# Engineering an antibody Fv against a Bradyrhizobium DUF6894 domain-containing protein

Target sequence: MVKFFFDLHEGGNVLRDEDGLDLPDGRRAEVKAWHTACDVAKDSAGHGDATVKVLVRDERAAVLTVELNARVSWKD

Starting Fv, numbered sequentially along each chain: VH: EVQLVQSGAEVKKPGESLKISCKGSGYTPMFVPLGWVRQMPGKGLEWMGDINITKGNTYYSEKFKVQVTISADKSISTAYLQWSSLKASDTAMYYCARLKYPILRTKDYWGQGTLVTVSS VL: DIVMTQTPLSLSVTPGQPASISCRSSQSLVNIFGFNYLHWYLQKPGQSPQLLIYEASDRAEGVPDRFSGSGSGTDFTLKISRVEAEDVGVYYCMQYKGYPYTFGQGTKVEIK

A model of the two together, with the target as the first chain:
């Protein structure tokens, strides 16, 4: 088990995870980051473009980032 | 560490207006939605709605949509629950809580609750 | 609305013995990633609710490992491997997959 921390970056705002979560490996952390990023992006629906990042850290360093970008383009 | 502090207990009469508050002390993640939950005396928990303080968008349970207004003042990290005309059936404990994205927060916090008593 | 049904509604347990609480939803709470939009809360007497288990199976910070959550989709279980006096209160499941968010009726846990 490894303790992973999940920091949310959204619209220039940052929420730093101070508690963390014990997970078996980085693959599990990636899936949780994906799920969280999708949920945050879904909650932004109807408010134009969105950029959502979930930065995953362990106790030593950054491990991975999940970034979702959504753009709304209306035609004429 | 995030803490949610609610305004004090209220004793009101039917027909009066009321606005109760929920404020984060210290760092408050304003872009994580803040929910309002009602607990009638001796009853379970009911979600009323939530607000994203930063973006201003609100979602209401249909049951509460016309009965209350959820609002915020982002300059002081405060959310509000407001009635224009209280009824005796509004007597309850009201909590604010962070109910979404628990993996992105240091903790899932509930306020201490605000008891609202509406009686003649 | 997604209806959340808890069983039992009341549970009286001898200290040190296990307890099990069931929560069933009227609609599936799992997404394509295998995550369930379900939390478990404990409301101790005279206190605000506190998060125990999030996303069906993950313990919140500071929650003892005698608490465990399991299940997926529509059927969920909270287990307490050895009930202690501090575990007394009302346990709620909550779904947040769809608006309105809904709670189960609550399960009151008492010590015999």
């Amino acid at each position: 088990m490894v303790k992973f921390f999940f920091d949310l970056h959204e619209g220039g705002n940052v929420l730093r995870d101070e508690d963390g979560l014990d997970l078996p490996d980085g693959r599990r952390a990636e899936v949780k980051a994906w799920h969280t990023a999708c949920d945050v992006a879904k909650d932004s629906a109807g408010h134009g473009d969105a950029t959502v990042k979930v930065l995953v850290r362990d106790e030593r360093a950054a491990v991975l980032t999940v970034e979702l970008n959504a753009r709304v383009s209306w035609k004429d | 560490e995030v803490q949610l502090v609610q305004s004090g207990a209220e004793v009101k009469k039917p027909g009066e207006s009321l606005k109760i508050s929920c404020k984060g002390s210290g760092y408050t993640p304003m872009f994580v939605p803040l929910g309002w939950v009602r607990q009638m005396p001796g009853k379970g928990l009911e979600w009323m709605g939530d607000i994203n303080i930063t973006k201003g968008n609100t979602y209401y349970s249909e049951k509460f949509k016309v009965q209350v207004t959820i609002s915020a003042d982002k300059s002081i990290s405060t959310a509000y629950l407001q009635w224009s005309s209280l009824k005796a059936s509004d007597t309850a404990m009201y909590y604010c809580a962070r109910l979404k994205y628990p993996i992105l927060r240091t903790k899932d916090y509930w306020g201490q609750g605000t008891l609202v008593t509406v009686s003649s | 609305d997604i209806v959340m049904t808890q069983t039992p509604l009341s549970l009286s347990v001898t200290p040190g013995q296990p307890a099990s609480i069931s929560c069933r939803s009227s609609q599936s709470l799992v997404n394509i990633f295998g995550f369930n939009y379900l939390h478990w809360y404990l409301q101790k007497p005279g206190q605000s609710p506190q998060l125990l288990i999030y996303e069906a199976s993950d313990r919140a910070e500071g929650v003892p490992d005698r608490f465990s959550g399991s299940g997926s989709g529509t059927d969920f279980t909270l287990k307490i491997s050895r009930v202690e006096a501090e575990d007394v209160g009302v346990y709620y499941c909550m779904q947040y997959k769809g608006y309105p968010y809904t709670f189960g009726q609550g399960t009151k846990v008492e010590i015999k």

All structures and binding outcomes here are computed rather than measured.

## Step 1: Heavy-chain V32L+K55Y+R105F

What V32L+K55Y+R105F does to predicted binding is strengthen it. Heavy-chain Tyr55 replaces lysine's salt bridge to target Glu10 with a hydrogen bond and packs against Glu10 and Ser44. Heavy-chain Leu32 reaches target Leu8 and Val40, and heavy-chain Phe105 meets target Leu15, where the old side chains made only glancing contact. Better hydrophobic coverage probably helps, although no mutation is isolated. This variant becomes the baseline.

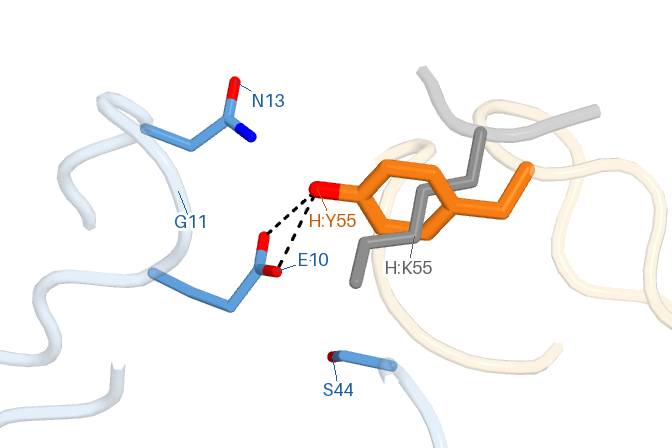
Heavy-chain K55Y, with the old side chain gray, the new one orange, and target Glu10, Gly11, Asn13 and Ser44 blue. Only one of the repeated predictions is pictured each time, with dashes for its possible hydrogen bonds; some don't hold up in repeat predictions, and the text doesn't count them.

## Step 2: Heavy-chain Y27I+F31V+N52F+Y101F

The predicted outcome of Y27I+F31V+N52F+Y101F is a large loss of binding. The variant cannot be placed reliably, so only the old contacts offer clues. Heavy-chain Phe31 covers target Leu8, Glu10 and Asn13, while heavy-chain Tyr101 hydrogen-bonds to target Asp43 and the backbone of Asp39 and Val40. Removing the former's ring and the latter's hydroxyl may weaken both patches.

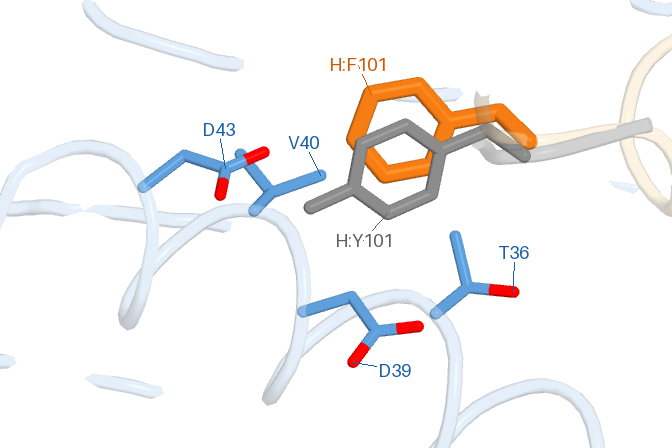
Heavy-chain Y101F beside target Thr36, Asp39, Val40 and Asp43.

## Step 3: Heavy-chain Y27F+F31Q+N52E and light-chain F33A

Per the model, binding after these mutations falls far below the baseline. Again there is no dependable structure. Heavy-chain Gln31 gives up an aromatic surface, and heavy-chain Glu52 may put negative charge near target Asp43, but both explanations are tentative.

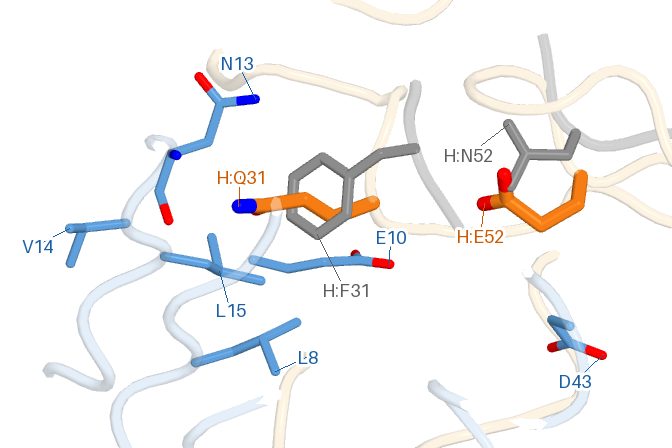
Heavy-chain F31Q+N52E with target Leu8, Glu10, Asn13, Leu15 and Asp43.

## Step 4: Heavy-chain N57S+Y101V+I103V and light-chain Y37F

This combination is a large loss for predicted binding. Heavy-chain Val101 keeps none of tyrosine's contacts with the target helix, and light-chain Phe37 lacks the hydroxyl that bonded to target Asp39. Heavy-chain Ser57 loses a hydrogen bond to the target's Asp43 backbone, and heavy-chain Val103 no longer reaches target Lys32. Stripping polar partners from this helix is a likely cause.

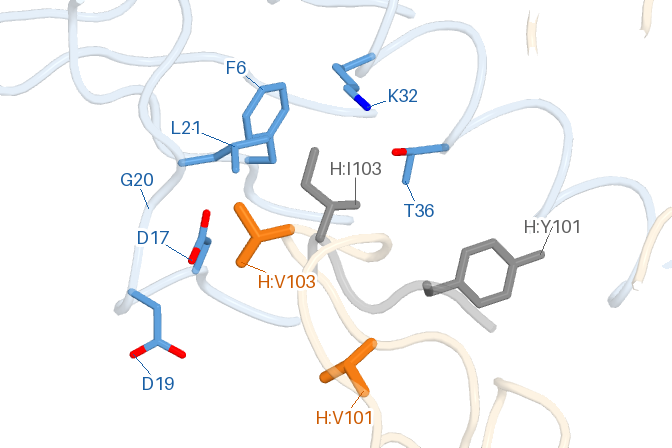
Heavy-chain Y101V+I103V with target Phe6, Leu21, Lys32 and Thr36.

## Step 5: Heavy-chain D108S

The D108S variant should, by prediction, bind more tightly than the baseline. Neither aspartate nor serine makes lasting contact with the target, so direct contacts do not explain the gain. Elsewhere, light-chain Phe33 gains packing against target Trp34, His35 and Cys38, suggesting an indirect effect. D108S joins the baseline.

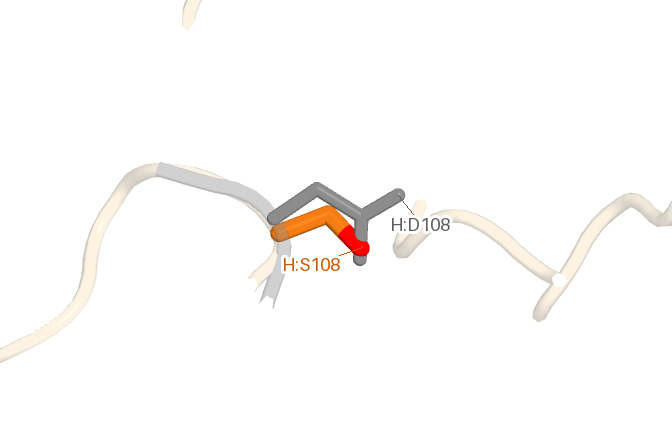
Heavy-chain D108S, with no target residue near enough to draw.

## Step 6: Heavy-chain Y55M

Incorporating Y55M is expected to reduce affinity. Methionine rests against target Ser44 but gives up tyrosine's hydrogen bond and packing with target Glu10. This single mutation suggests that a ring bearing a hydroxyl suits the glutamate better than a flexible nonpolar chain does.

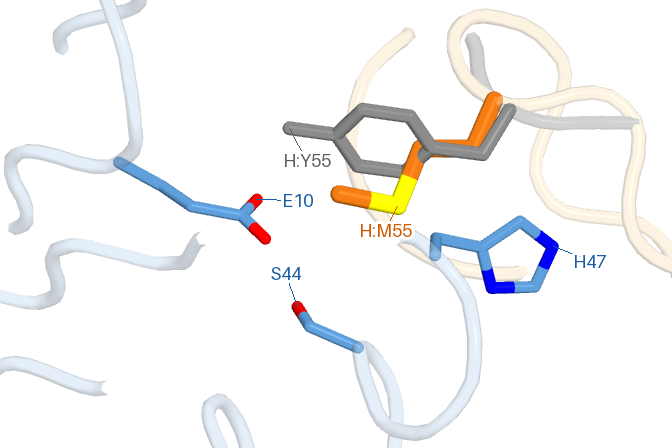
Heavy-chain Y55M near target Glu10, Ser44 and His47.

## Step 7: Heavy-chain N52R

What N52R does to modelled binding is leave it about as is. Arginine reaches the backbone of target Asp43 with a hydrogen bond that asparagine lacked, but heavy-chain Pro33 stops packing against that residue. The changes may offset each other, and the baseline stays.

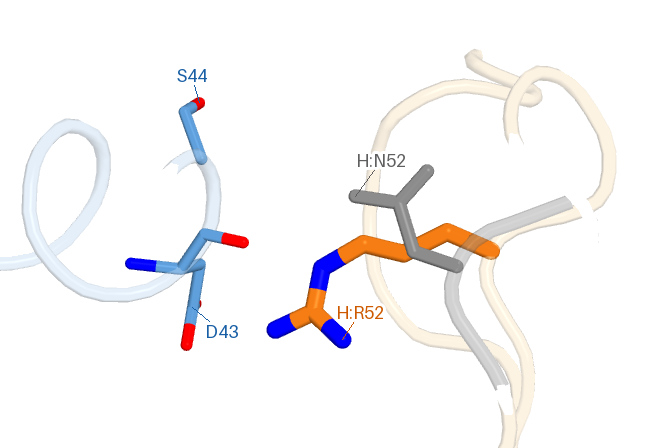
Heavy-chain N52R beside target Asp43 and Ser44.

## Step 8: Heavy-chain P33N+I103Y+L104K and light-chain Y37R

The computed outcome of these mutations is a large loss of binding. Heavy-chain Leu104 packed against target Leu8 and Leu15, whereas lysine lies against Phe6 and Asp17. Light-chain Arg37 forms a salt bridge with target Asp39 but also approaches the positive Lys42. Lost hydrophobic packing and charge repulsion may outweigh the new bridge.

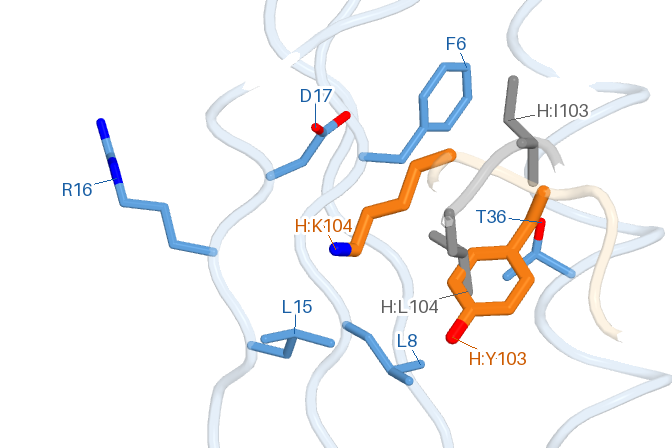
Heavy-chain I103Y+L104K near target Phe6, Leu8, Leu15, Asp17 and Thr36, with the old binder overlaid on the new pose.

## Step 9: Heavy-chain N52H and light-chain F33Y+F35W+D58Y

Per the model, binding after these mutations moves sharply downward from the baseline. Light-chain Tyr33 loses phenylalanine's packing against target Val31, Trp34, His35 and Cys38. Light-chain Trp35 keeps target His35 but leaves Val31 and Lys32. This helix face may fit plain phenyl rings best, and new contacts from heavy-chain His52 and light-chain Tyr58 apparently cannot compensate.

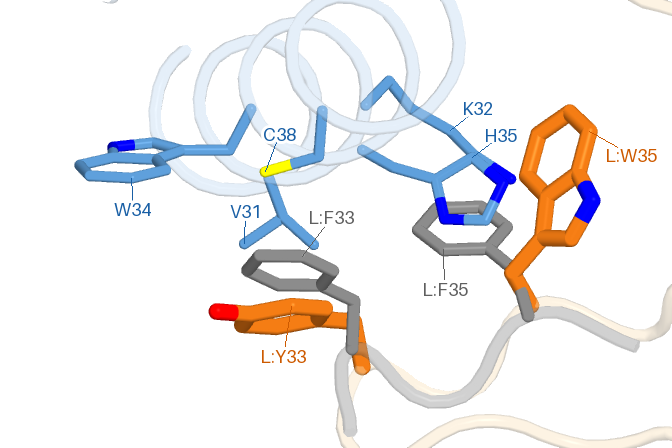
Light-chain F33Y+F35W with target Val31, Lys32, Trp34, His35 and Cys38.

## Step 10: Heavy-chain L32R+N57D and light-chain N31Y+D58T

This set is a loss for predicted binding. Heavy-chain Arg32 trades packing against target Leu8 for salt bridges with Glu10 and Asp43, while its neighbor Phe31 loses contact with target Leu8, Glu10 and Asn13. Light-chain Tyr31 drops asparagine's hydrogen bond to target His35. Matching charges seem insufficient to repay these losses.

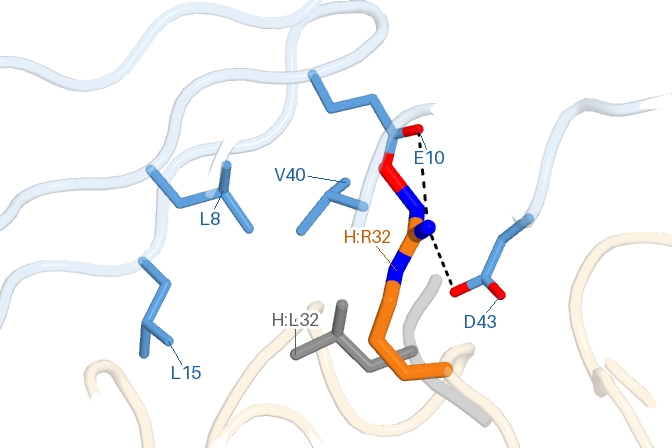
Heavy-chain L32R among target Leu8, Glu10, Leu15, Val40 and Asp43.

## Step 11: Heavy-chain P33A+Y55F+K100A and light-chain F35W

This variant is expected to bind far less tightly than the baseline. Heavy-chain Ala100 cannot keep the salt bridge to target Asp43, nor heavy-chain Phe55 the hydrogen bond to target Glu10. Light-chain Trp35 again leaves target Val31 and Lys32. The Fv shifts on the target, perhaps because several anchors weaken together.

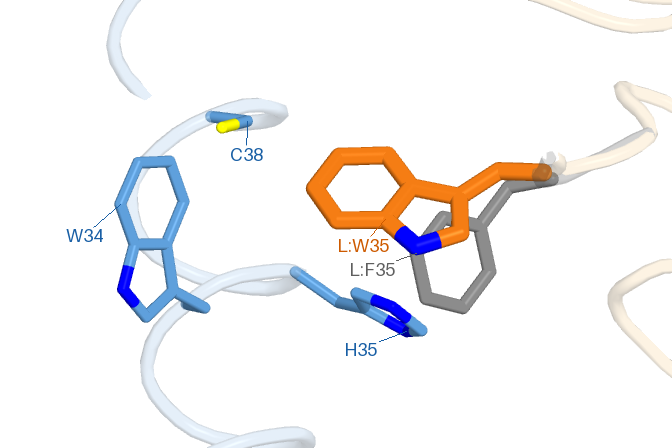
Light-chain F35W near target Trp34, His35 and Cys38, with the old binder overlaid on the new pose.

## Step 12: Heavy-chain Y101H and light-chain F35Y+Y37F

Incorporating these mutations is predicted to reduce affinity. Heavy-chain His101 retains only packing against target Val40, and light-chain Phe37 loses its hold on target Asp39. Light-chain Tyr35 preserves phenylalanine's contacts, so the missing hydrogen bonds to the acidic helix are the likelier cause.

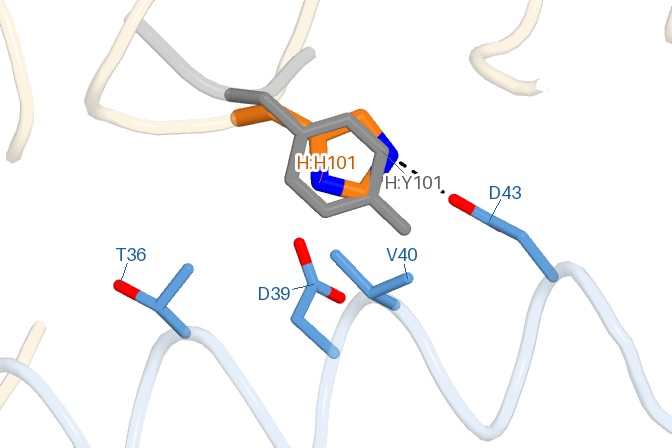
Heavy-chain Y101H beside target Thr36, Asp39, Val40 and Asp43.

## Step 13: Heavy-chain Y101R+T106P and light-chain F35L

What this combination does to computed binding is weaken it greatly. Heavy-chain Arg101 keeps some of tyrosine's contacts and forms a salt bridge with target Asp43. However, heavy-chain Pro106 loses threonine's hydrogen bond to target Asp19, and light-chain Leu35 no longer reaches target Val31 or Lys32. Proline may also distort the loop, so the cause is unresolved.

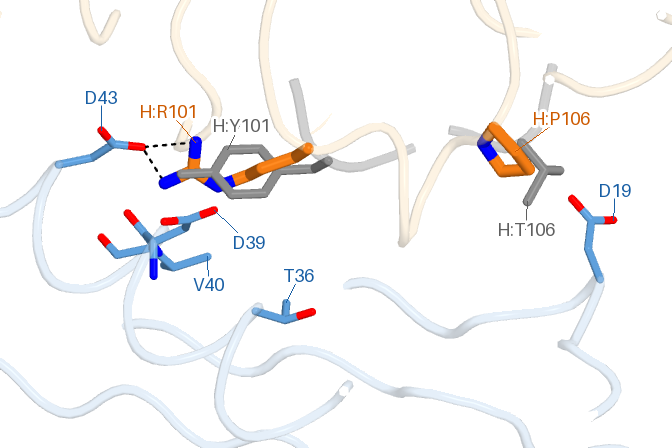
Heavy-chain Y101R+T106P with target Asp19, Asp39, Val40 and Asp43.

## Step 14: Heavy-chain N52R+T54G+P102V+I103V

The predicted outcome of N52R+T54G+P102V+I103V is a gain in binding. Heavy-chain Arg52 hydrogen-bonds to target His47. The other new residues make no stable contact, and isoleucine's packing against target Phe6, Leu21 and Lys32 disappears. Meanwhile, heavy-chain Phe105 gains target Phe6, Leu8 and Thr36. Removing a proline and trimming its neighbor may let the loop seat this ring better. N52R alone was neutral, suggesting that its companions matter. The whole set enters the baseline.

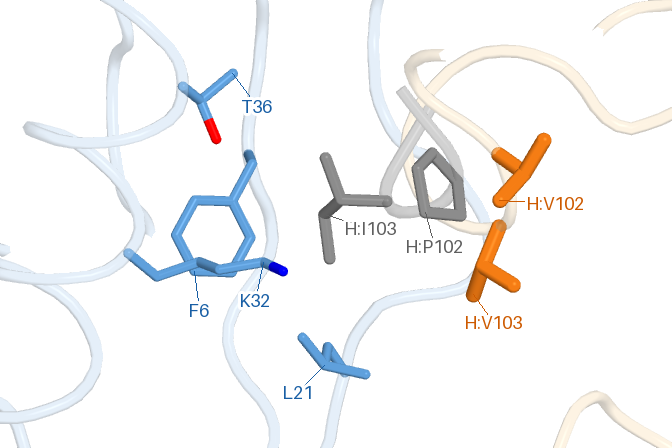
Heavy-chain P102V+I103V near target Phe6, Leu21, Lys32 and Thr36.

## Step 15: Heavy-chain Y27R+F31V+Y101A and light-chain E55Y

Per the model, binding after these mutations drops far below the baseline. Heavy-chain Val31 keeps only target Asn13, and heavy-chain Ala101 merely grazes target Asp39. Light-chain Tyr55 exchanges a salt bridge with target Lys32 for hydrogen bonds to Asp39 and the His35 backbone. The Fv changes position, plausibly because its heavy chain has lost aromatic anchors.

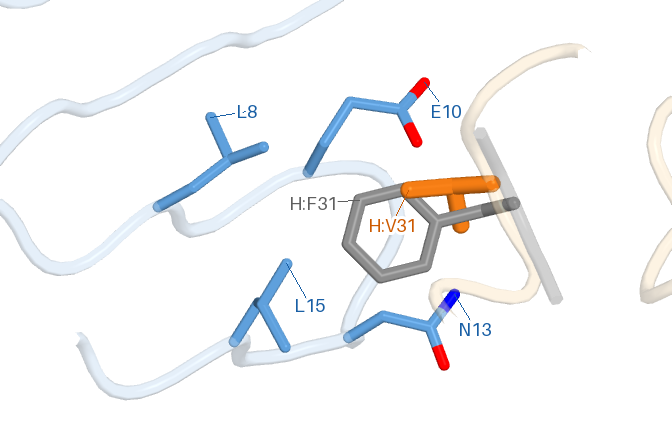
Heavy-chain F31V beside target Leu8, Glu10, Asn13 and Leu15.

## Step 16: Heavy-chain Y101N+L104E and light-chain Y37T

These mutations are a large loss for modelled binding. Heavy-chain Asn101 and light-chain Thr37 are polar but apparently too short to keep the tyrosines' contacts around target Asp39. Heavy-chain Glu104 replaces packing against target Phe6 with a probably repulsive approach to Asp19.

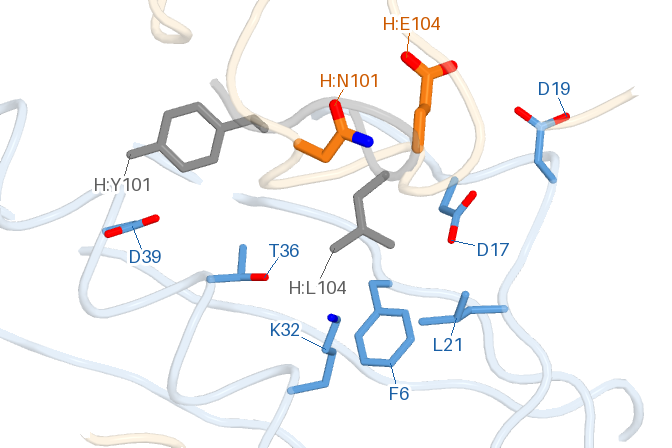
Heavy-chain Y101N+L104E with target Phe6, Asp17, Asp19, Thr36 and Asp39.

## Step 17: Heavy-chain Y101P

The Y101P variant is predicted to bind far less tightly than the baseline. Proline loses tyrosine's contacts with target Asp39, Val40 and Asp43, and heavy-chain Phe105 comes away from target Phe6 and Leu8. This step isolates the position, although proline's backbone constraint may add to the cost of removing the side chain. The baseline keeps tyrosine.

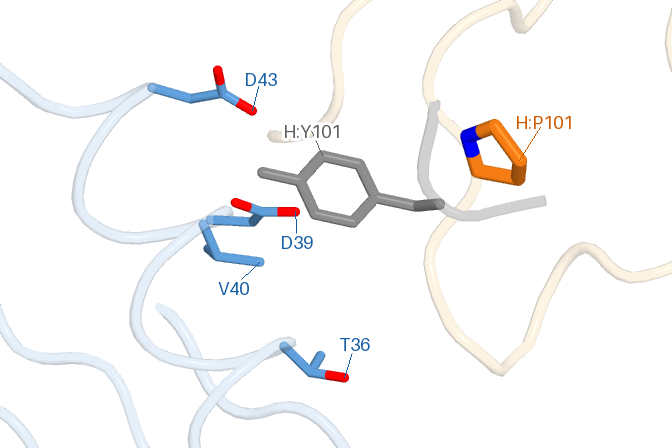
Heavy-chain Y101P beside target Thr36, Asp39, Val40 and Asp43.

## What the target wants from a binder

The best design comes from step 14 and is predicted to bind far better than the start, with a confidently modelled interface. It carries heavy-chain V32L+N52R+T54G+K55Y+P102V+I103V+R105F+D108S and an unchanged light chain.

Final Fv: VH: EVQLVQSGAEVKKPGESLKISCKGSGYTPMFLPLGWVRQMPGKGLEWMGDIRIGYGNTYYSEKFKVQVTISADKSISTAYLQWSSLKASDTAMYYCARLKYVVLFTKSYWGQGTLVTVSS VL: DIVMTQTPLSLSVTPGQPASISCRSSQSLVNIFGFNYLHWYLQKPGQSPQLLIYEASDRAEGVPDRFSGSGSGTDFTLKISRVEAEDVGVYYCMQYKGYPYTFGQGTKVEIK

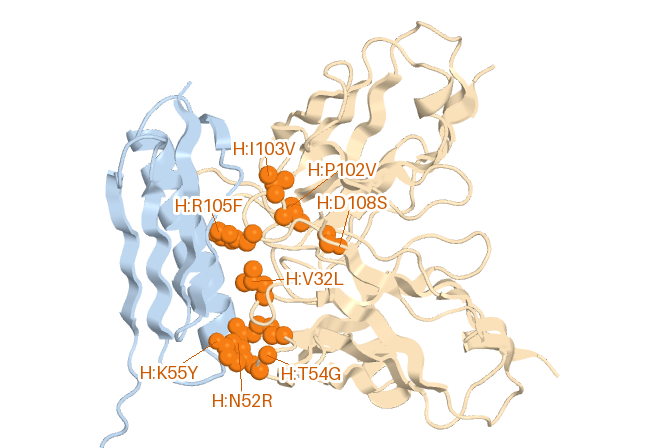
The final complex, with the target pale blue, the binder pale orange and the mutated side chains as orange spheres.

The predictions favor tyrosines facing the target's acidic residues, probably because they combine packing with hydrogen bonding: heavy-chain Tyr101 at target Asp39, Val40 and Asp43, heavy-chain Tyr55 at target Glu10, and light-chain Tyr37 at target Asp39. Single mutations support the heavy-chain pair, while evidence for the other anchors comes from combinations.

They also favor nonpolar side chains, with heavy-chain Phe31, Leu32, Leu104 and Phe105 over target Phe6, Leu8 and Leu15, and light-chain Phe33 and Phe35 around target Val31 and His35. Polar support comes from heavy-chain Lys100 at target Asp43, light-chain Asn31 at target His35, and light-chain Glu55 at target Lys32.

The predictions argue against removing those tyrosine hydroxyls, shrinking the aromatic anchors, enlarging light-chain Phe35 to tryptophan, or putting charge at heavy-chain positions 32 and 104. Adding a salt bridge at the expense of established packing appears to be a poor trade.